User: The target is cytochrome c-553 from Helicobacter cetorum.

Target sequence: MKKIILILSIVTLTQALAQSAKDIIKTKGCISCHGKKFEKPVGARKLVVNTLSAKQIESDLMDFKTGKKKSAFMQMQVNKLSIEDIKALAKYIPTLK

Starting minibinder: PSPEEMAEYVEIHDIAVMLVEDGQPDAALRLLYKTMDKKGYGNPMLQIIQRAIEAQVAEARNQ

A model of the two together, with the target as the first chain:
Amino acid sequence: MKKIILILSIVTLTQALAQSAKDIIKTKGCISCHGKKFEKPVGARKLVVNTLSAKQIESDLMDFKTGKKKSAFMQMQVNKLSIEDIKALAKYIPTLK
Amino acid sequence: PSPEEMAEYVEIHDIAVMLVEDGQPDAALRLLYKTMDKKGYGNPMLQIIQRAIEAQVAEARNQ
């Protein structure tokens, strides 16, 4: 019973994070630049975001939010996101292939 | 703007940022102003890029 409760809790949390990320992506216009699965090359470096790890995506989004990474476009988008939103996006996007 | 125009603006911005970080702020400003001269100084996307790049250049020069 303890393992079943733990497994159910993990699955429920993962589904909630994925649903939050889907809602953010739909309402914040991410796909216009990055593509529906974040597959489009973006910027001078032709970055394909769905090839990045969750850790790298979280770090990059946090760096845009703090100004450590410079991009007027991404800073405008990230400023609308909570830290919780950033973590949800970072976990979800690598699963889109 | 069209997806192609948007991609061009993002690329120009990214190049200018990289030039400032590489220690070439004057080259970044030349790219910016040449682009604005070509596409129009009233272009709202280029005005956003202008404010961002000029701020970054000022920050770099004050280091």

Expert: All structures and binding effects here are computed, and would need experiments to confirm them.

User: The starting design is our reference. Binder V10, in helix 1, rests against target F73. True or false: with V10F, predicted binding falls short of the reference.

Expert: True, it is predicted to bind less well. The mutant has no reliable docked position, so its contacts are unknown. A second ring beside F73 may be too bulky.

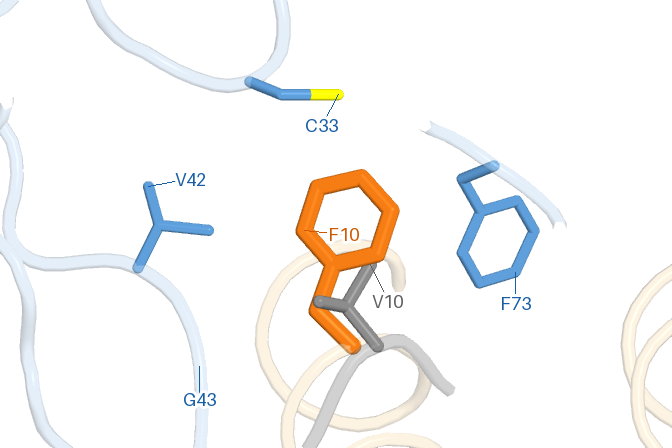
V10F, with the old side chain in gray, the new one in orange, and target C33, V42, G43 and F73 in blue. These views use one predicted model apiece and draw its polar contacts as dashes; the text counts only contacts that most of the models share.

User: Binder A7, in helix 1, has no lasting target contact, and I49, in helix 3, touches target F73. Up, down or flat: how do A7R and I49M affect predicted binding?

Expert: Up, and this mutant becomes the reference. R7 hydrogen-bonds to the backbone of target S32 and C33 and lies against C33, K40 and V42, despite sharing K40's charge. M49 stays on F73, while binder E11 leaves target A44. Arginine's reach plausibly adds an anchor, though neither mutation is tested alone.

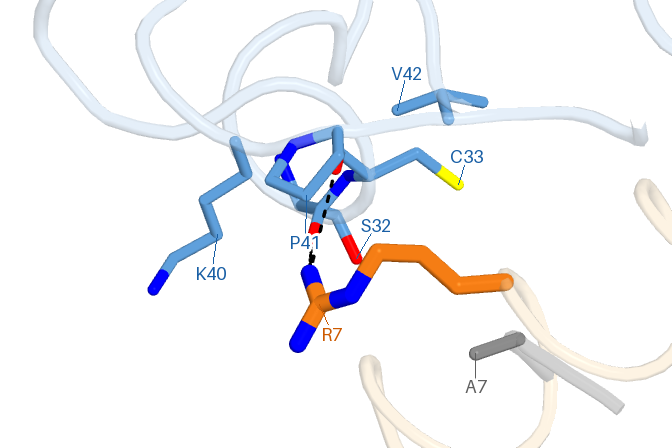
A7R beside target S32, C33, K40, P41 and V42.

User: Binder H13, in helix 1, contacts target S71, A72 and F73 and hydrogen-bonds to A72's backbone. If H13Y were the only difference from the reference, would predicted binding remain the same?

Expert: No, it would drop sharply. No dependable binding arrangement emerges. Tyrosine is probably too long to fit here and preserve the backbone bond.

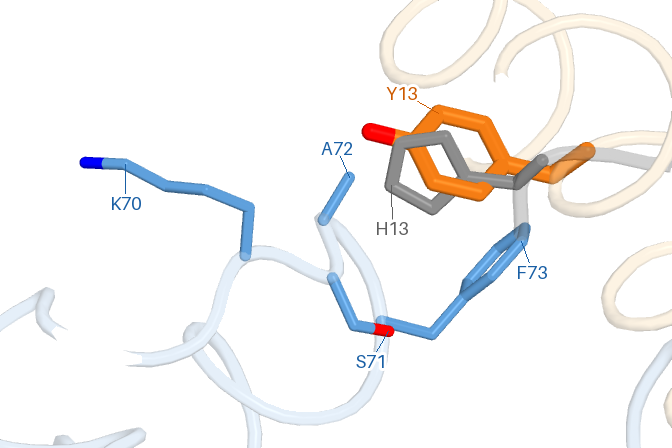
H13Y beside target K70, S71, A72 and F73.

User: In binder helix 1, D14 touches target A44 and hydrogen-bonds to its backbone, V17 leans on target K70, and E21 grazes K70. Evaluate the effect of D14Y, V17T and E21R on affinity.

Expert: Predicted affinity decreases greatly, and the binder's placement becomes uncertain. Losing the D14 hydrogen bond or bringing a positive charge toward K70 could contribute, but the mutations cannot be separated.

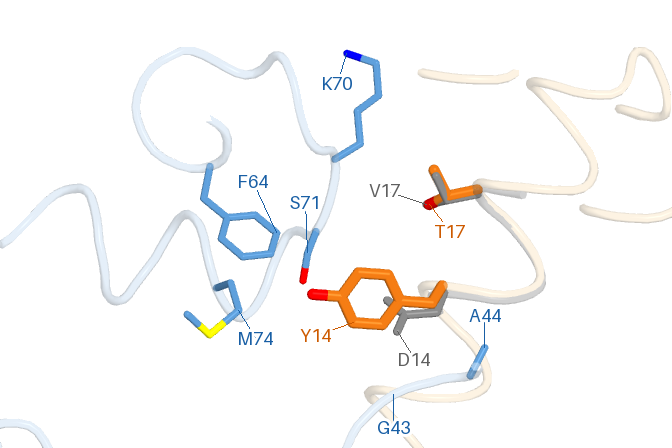
D14Y and V17T, overlaid on the reference pose, with target G43, A44, F64, K70, S71 and M74.

User: Binder H13 sits on target S71, A72 and F73. In helix 3, M45 touches F73 and A55 makes no stable contact. Claim: the H13E, M45V, A55K mutant and the reference bind about equally. True or false?

Expert: True, the predictions are about equal, so the reference stays. E13 retains histidine's contacts, including the A72 backbone bond, and adds a hydrogen bond to S71. V45 still reaches F73, and K55 remains uninvolved. Position 13 apparently needs no ring, although opposing effects could be cancelling.

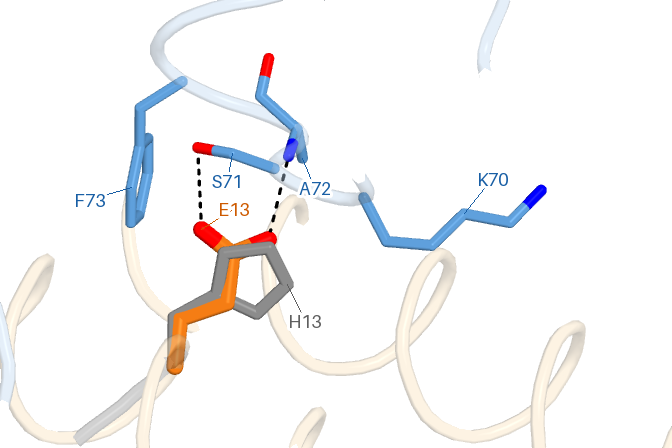
H13E beside target K70, S71, A72 and F73.

User: Binder P3, early in helix 1, brushes target S32. True or false: with P3A, the binder no longer binds as well as the reference.

Expert: False; it is predicted to bind about as well, and the mutation is not kept. A3 settles against S32, while binder R7 stops packing against target K40. These peripheral shifts seem to matter little.

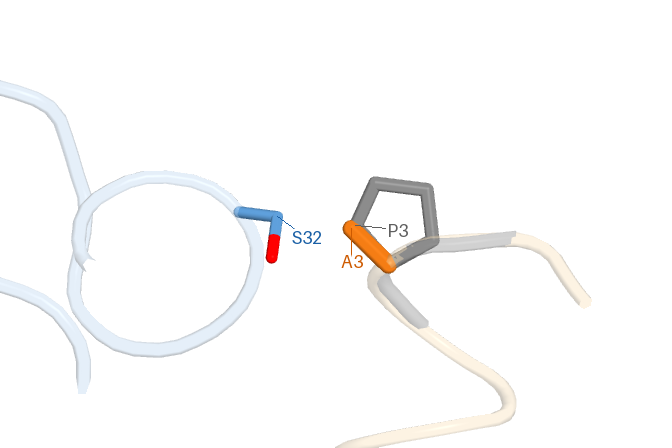
P3A beside target S32.

User: Binder Y9, in helix 1, lies against target F73. Up, down or flat: what does Y9R do to predicted binding?

Expert: Down, by a wide margin, with no trustworthy model of the complex. Arginine likely makes a poor substitute for an aromatic ring in the hydrophobic cluster around F73.

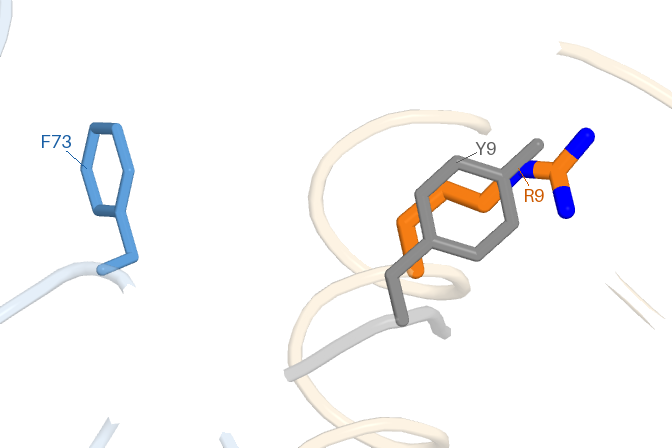
Y9R beside target F73.

User: Binder E21 only skims target K70. If E21Y were the sole change, would predicted binding remain the same?

Expert: No, it would decrease. Y21 also just skims K70, so the contacts don't explain the loss. Glutamate may offer a longer-range attraction to this lysine-rich target.

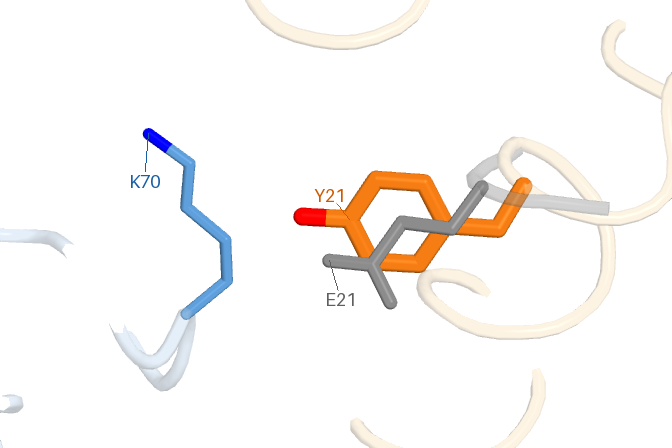
E21Y beside target K70.

User: In the reference, binder V10 nestles against target V42 and F73, and E21 is at the fringe of K70. Evaluate the effect of V10I with E21K on affinity.

Expert: Predicted affinity falls steeply, and no clear docking emerges. Isoleucine may crowd a tight site, and lysine may repel K70; either or both could be responsible.

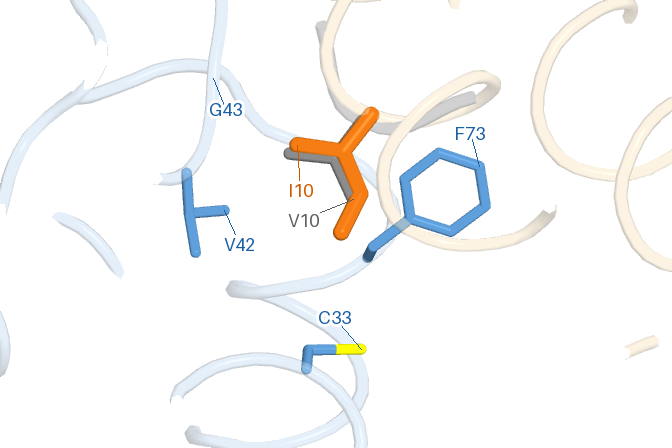
V10I beside target C33, V42, G43 and F73.

User: Binder R7 bonds to the backbone of target S32 and C33, while Q56 and E59, in helix 3, graze target K70. Claim: the R7G, Q56L, E59K mutant and the reference bind about equally. True or false?

Expert: False; the mutant is predicted to bind worse. G7 and K59 have no stable contacts, L56 still grazes K70, and binder E11 regains target A44. This fits R7 being an anchor, but glycine can also destabilize a helix, and K59 reverses a charge near K70.

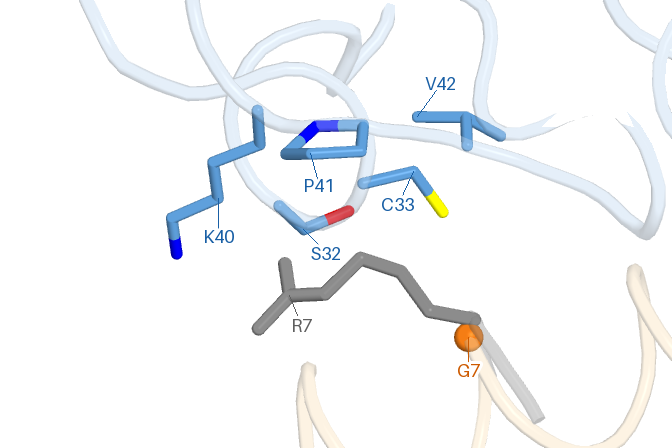
R7G beside target S32, C33, K40, P41 and V42.

User: Binder V10 contacts target V42 and F73; further along helix 1, M18 brushes target A44 and E21 brushes K70. True or false: with V10A, M18L and E21D, predicted binding is weaker than the reference's.

Expert: True, it is modelled as binding less well. A10 hardly reaches V42, G43 and F73, L18 stays marginal, and D21 loses K70, although binder M6 gains target C33. Alanine may underfill the space valine occupies, but it is not tested alone.

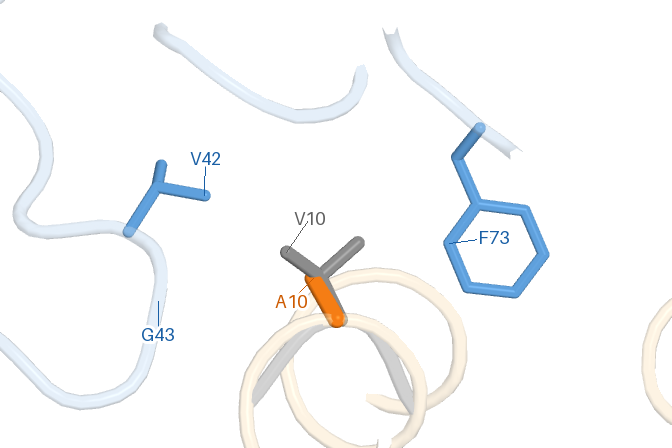
V10A beside target V42, G43 and F73.

User: Binder P3 skims target S32, Y9 rests on F73, and I48, in helix 3, rests on target M76. Up, down or flat for predicted binding with P3A, Y9F and I48E?

Expert: Down. A3 and F9 only brush S32 and F73 respectively, and E48 gives up M76 for slight contact with target A72. Binder M6 shifts from F73 to S32. Since P3A alone is neutral, the likelier cause is looser hydrophobic packing from the other mutations.

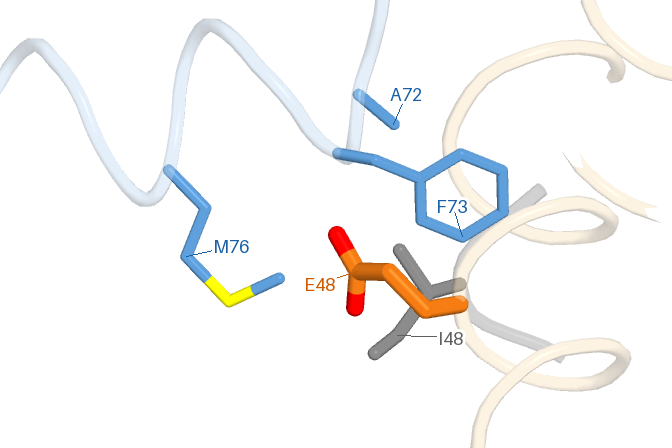
I48E beside target A72, F73 and M76.

User: Binder M6, in helix 1, touches target F73. If M6T were the only difference, would predicted binding remain the same?

Expert: No, it would decrease. T6 contacts target C33 instead, and binder Y9 also loses its packing against F73. Methionine's long, flexible side chain probably helps hold that cluster together.

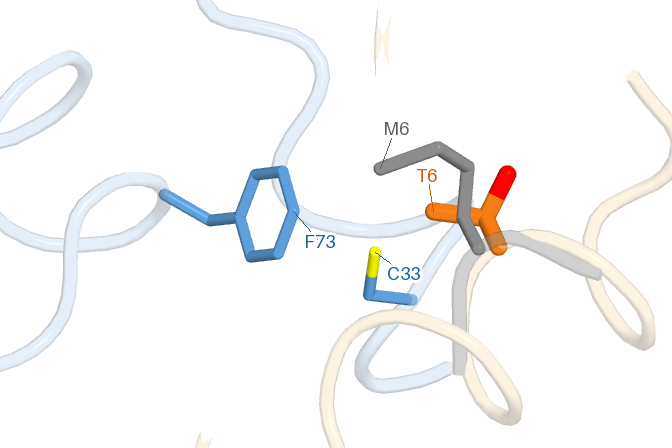
M6T beside target C33 and F73.

User: Binder H13 touches target S71, A72 and F73 and bonds to A72's backbone. Evaluate the effect of H13N on affinity.

Expert: Predicted affinity increases, making this the new reference. N13 keeps the A72 backbone bond and the F73 contact but releases S71, and binder A52 now meets A72. The compact amide may supply the same hydrogen bond while letting helix 3 sit closer.

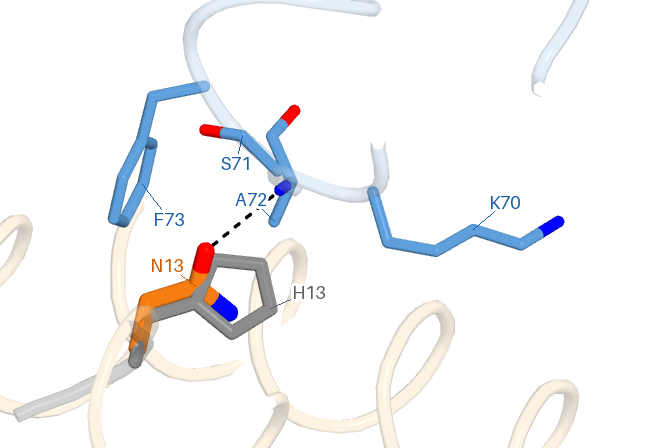
H13N beside target K70, S71, A72 and F73.

User: Binder D14 lies against target G43 and A44 and bonds to A44's backbone, while Q56 rests on target K70. Claim: the D14K, Q56H mutant and the reference bind about equally. True or false?

Expert: False; the mutant is predicted to bind far worse and lacks a reliable pose. Lysine cannot accept a backbone hydrogen bond as aspartate can, and target R45 and K46 may repel it. Q56H could also contribute.

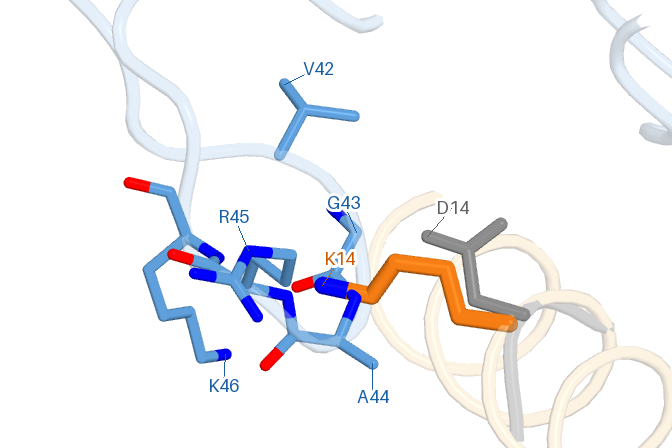
D14K, overlaid on the reference pose, with target V42, G43, A44, R45 and K46.

User: Binder I15, in helix 1, grazes target A44, E21 grazes K70, and A52, in helix 3, sits against A72. True or false: with I15R, E21D and A52E, predicted binding falls short of the reference.

Expert: True, it is predicted to bind much less well. R15 still grazes A44, D21 loses K70, and E52 stays against A72. These modest changes don't explain so large a drop, though a larger, charged residue may fit poorly at position 52.

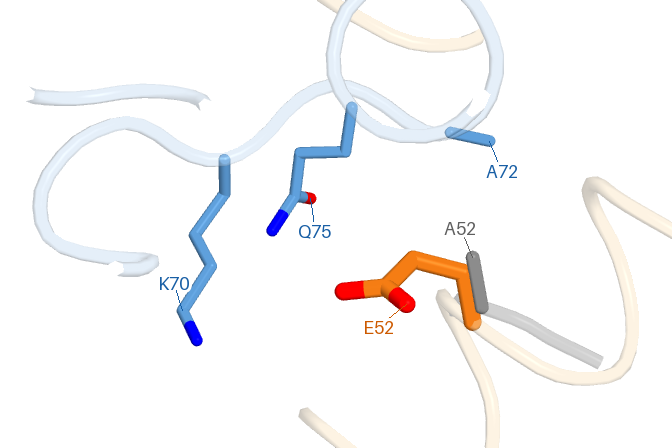
A52E beside target K70, A72 and Q75.

User: Binder V10 touches target V42 and F73, N13 touches F73 and bonds to A72's backbone, and V20, in helix 1, has no lasting contact. Up, down or flat for predicted binding with V10I, N13H and V20I?

Expert: Down, steeply. I10 adds target C33, H13 regains S71 and keeps the backbone bond, and I20 stays uninvolved. Binder A52 loses A72. Undoing H13N probably costs something, and I10 may add crowding, so extra contacts need not mean a better fit.

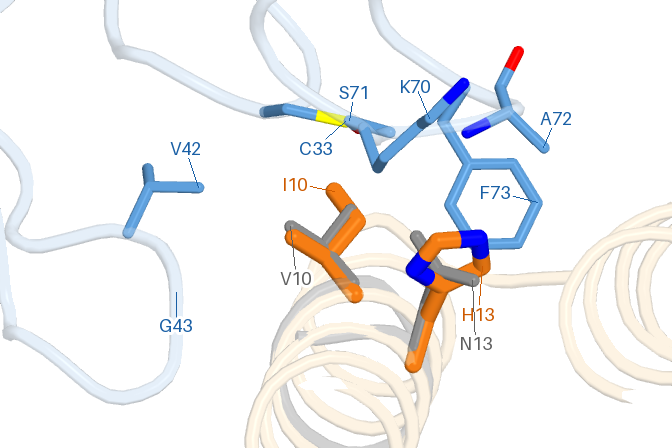
N13H and V10I beside target C33, V42, G43, K70, S71, A72 and F73.

User: Binder D14 contacts target G43 and A44 and bonds to A44's backbone, loop residue Y41 has no stable target contact, and M49 touches F73. If D14E, Y41R and M49S were the only differences, would predicted binding remain the same?

Expert: No, it would increase, and this mutant becomes the reference. E14 keeps the A44 bond and also hydrogen-bonds to target S71. R41 makes no stable contact, and S49 only brushes F73. Binder I15 gains A44 and I48 gains F73, while V10 loses V42 and A52 loses A72. The longer glutamate plausibly helps by bridging separate target loops, but no mutation here is isolated.

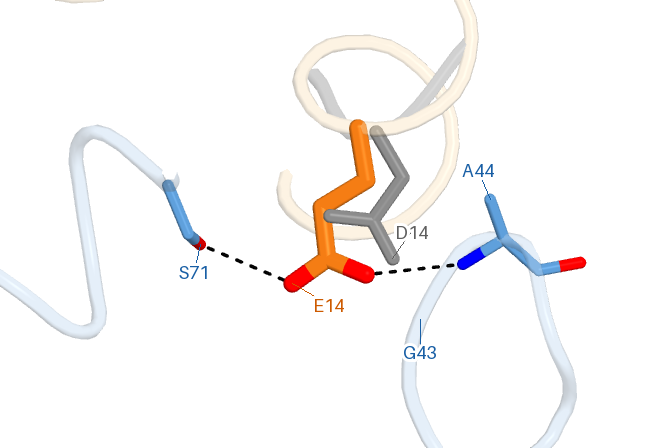
D14E beside target G43, A44 and S71.

User: Which design is best overall?

Expert: This latest reference, which is predicted to bind far better than the start, with a confidently modelled interface. Relative to the start it carries A7R, H13N, D14E, Y41R and I49S.

Final sequence: PSPEEMREYVEINEIAVMLVEDGQPDAALRLLYKTMDKKGRGNPMLQISQRAIEAQVAEARNQ

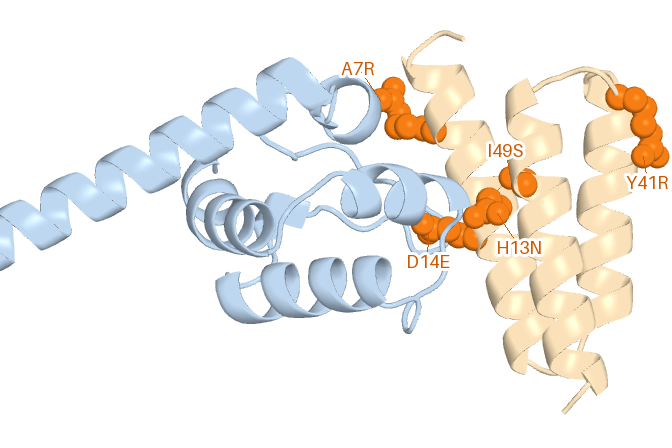
The final complex, with the target in pale blue, the binder in pale orange and side chains that differ from the start as orange spheres.

User: What does this target want from a binder?

Expert: The predictions favor hydrophobic packing around target F73, flanked by hydrogen bonds to the target's backbone. Binder Y9, V10, M45 and I48 surround F73, and I48 also reaches M76. An aromatic residue seems to suit position 9, and a valine-sized one position 10. Methionine is preferred to threonine at 6, although it no longer packs against F73 in the final model.

For the polar anchors, the predictions favor a long hydrogen-bond donor at binder position 7, reaching target S32 and C33; a compact amide at 13, bonding to A72; and an acid at 14, with glutamate spanning A44 and S71. Only N13's benefit is shown in isolation. At the rim, binder E11 forms a salt bridge with target K46, V17 and Q56 rest on K70, and I15 and M18 meet A44 and R45.

The predictions disfavor large rings at binder positions 10 and 13, arginine at 9, and tyrosine in place of E21. More tentatively, since the evidence comes from combined mutations, they argue against losing the acid at 14, placing acids at 48 or 52, and adding positive charge near target K70.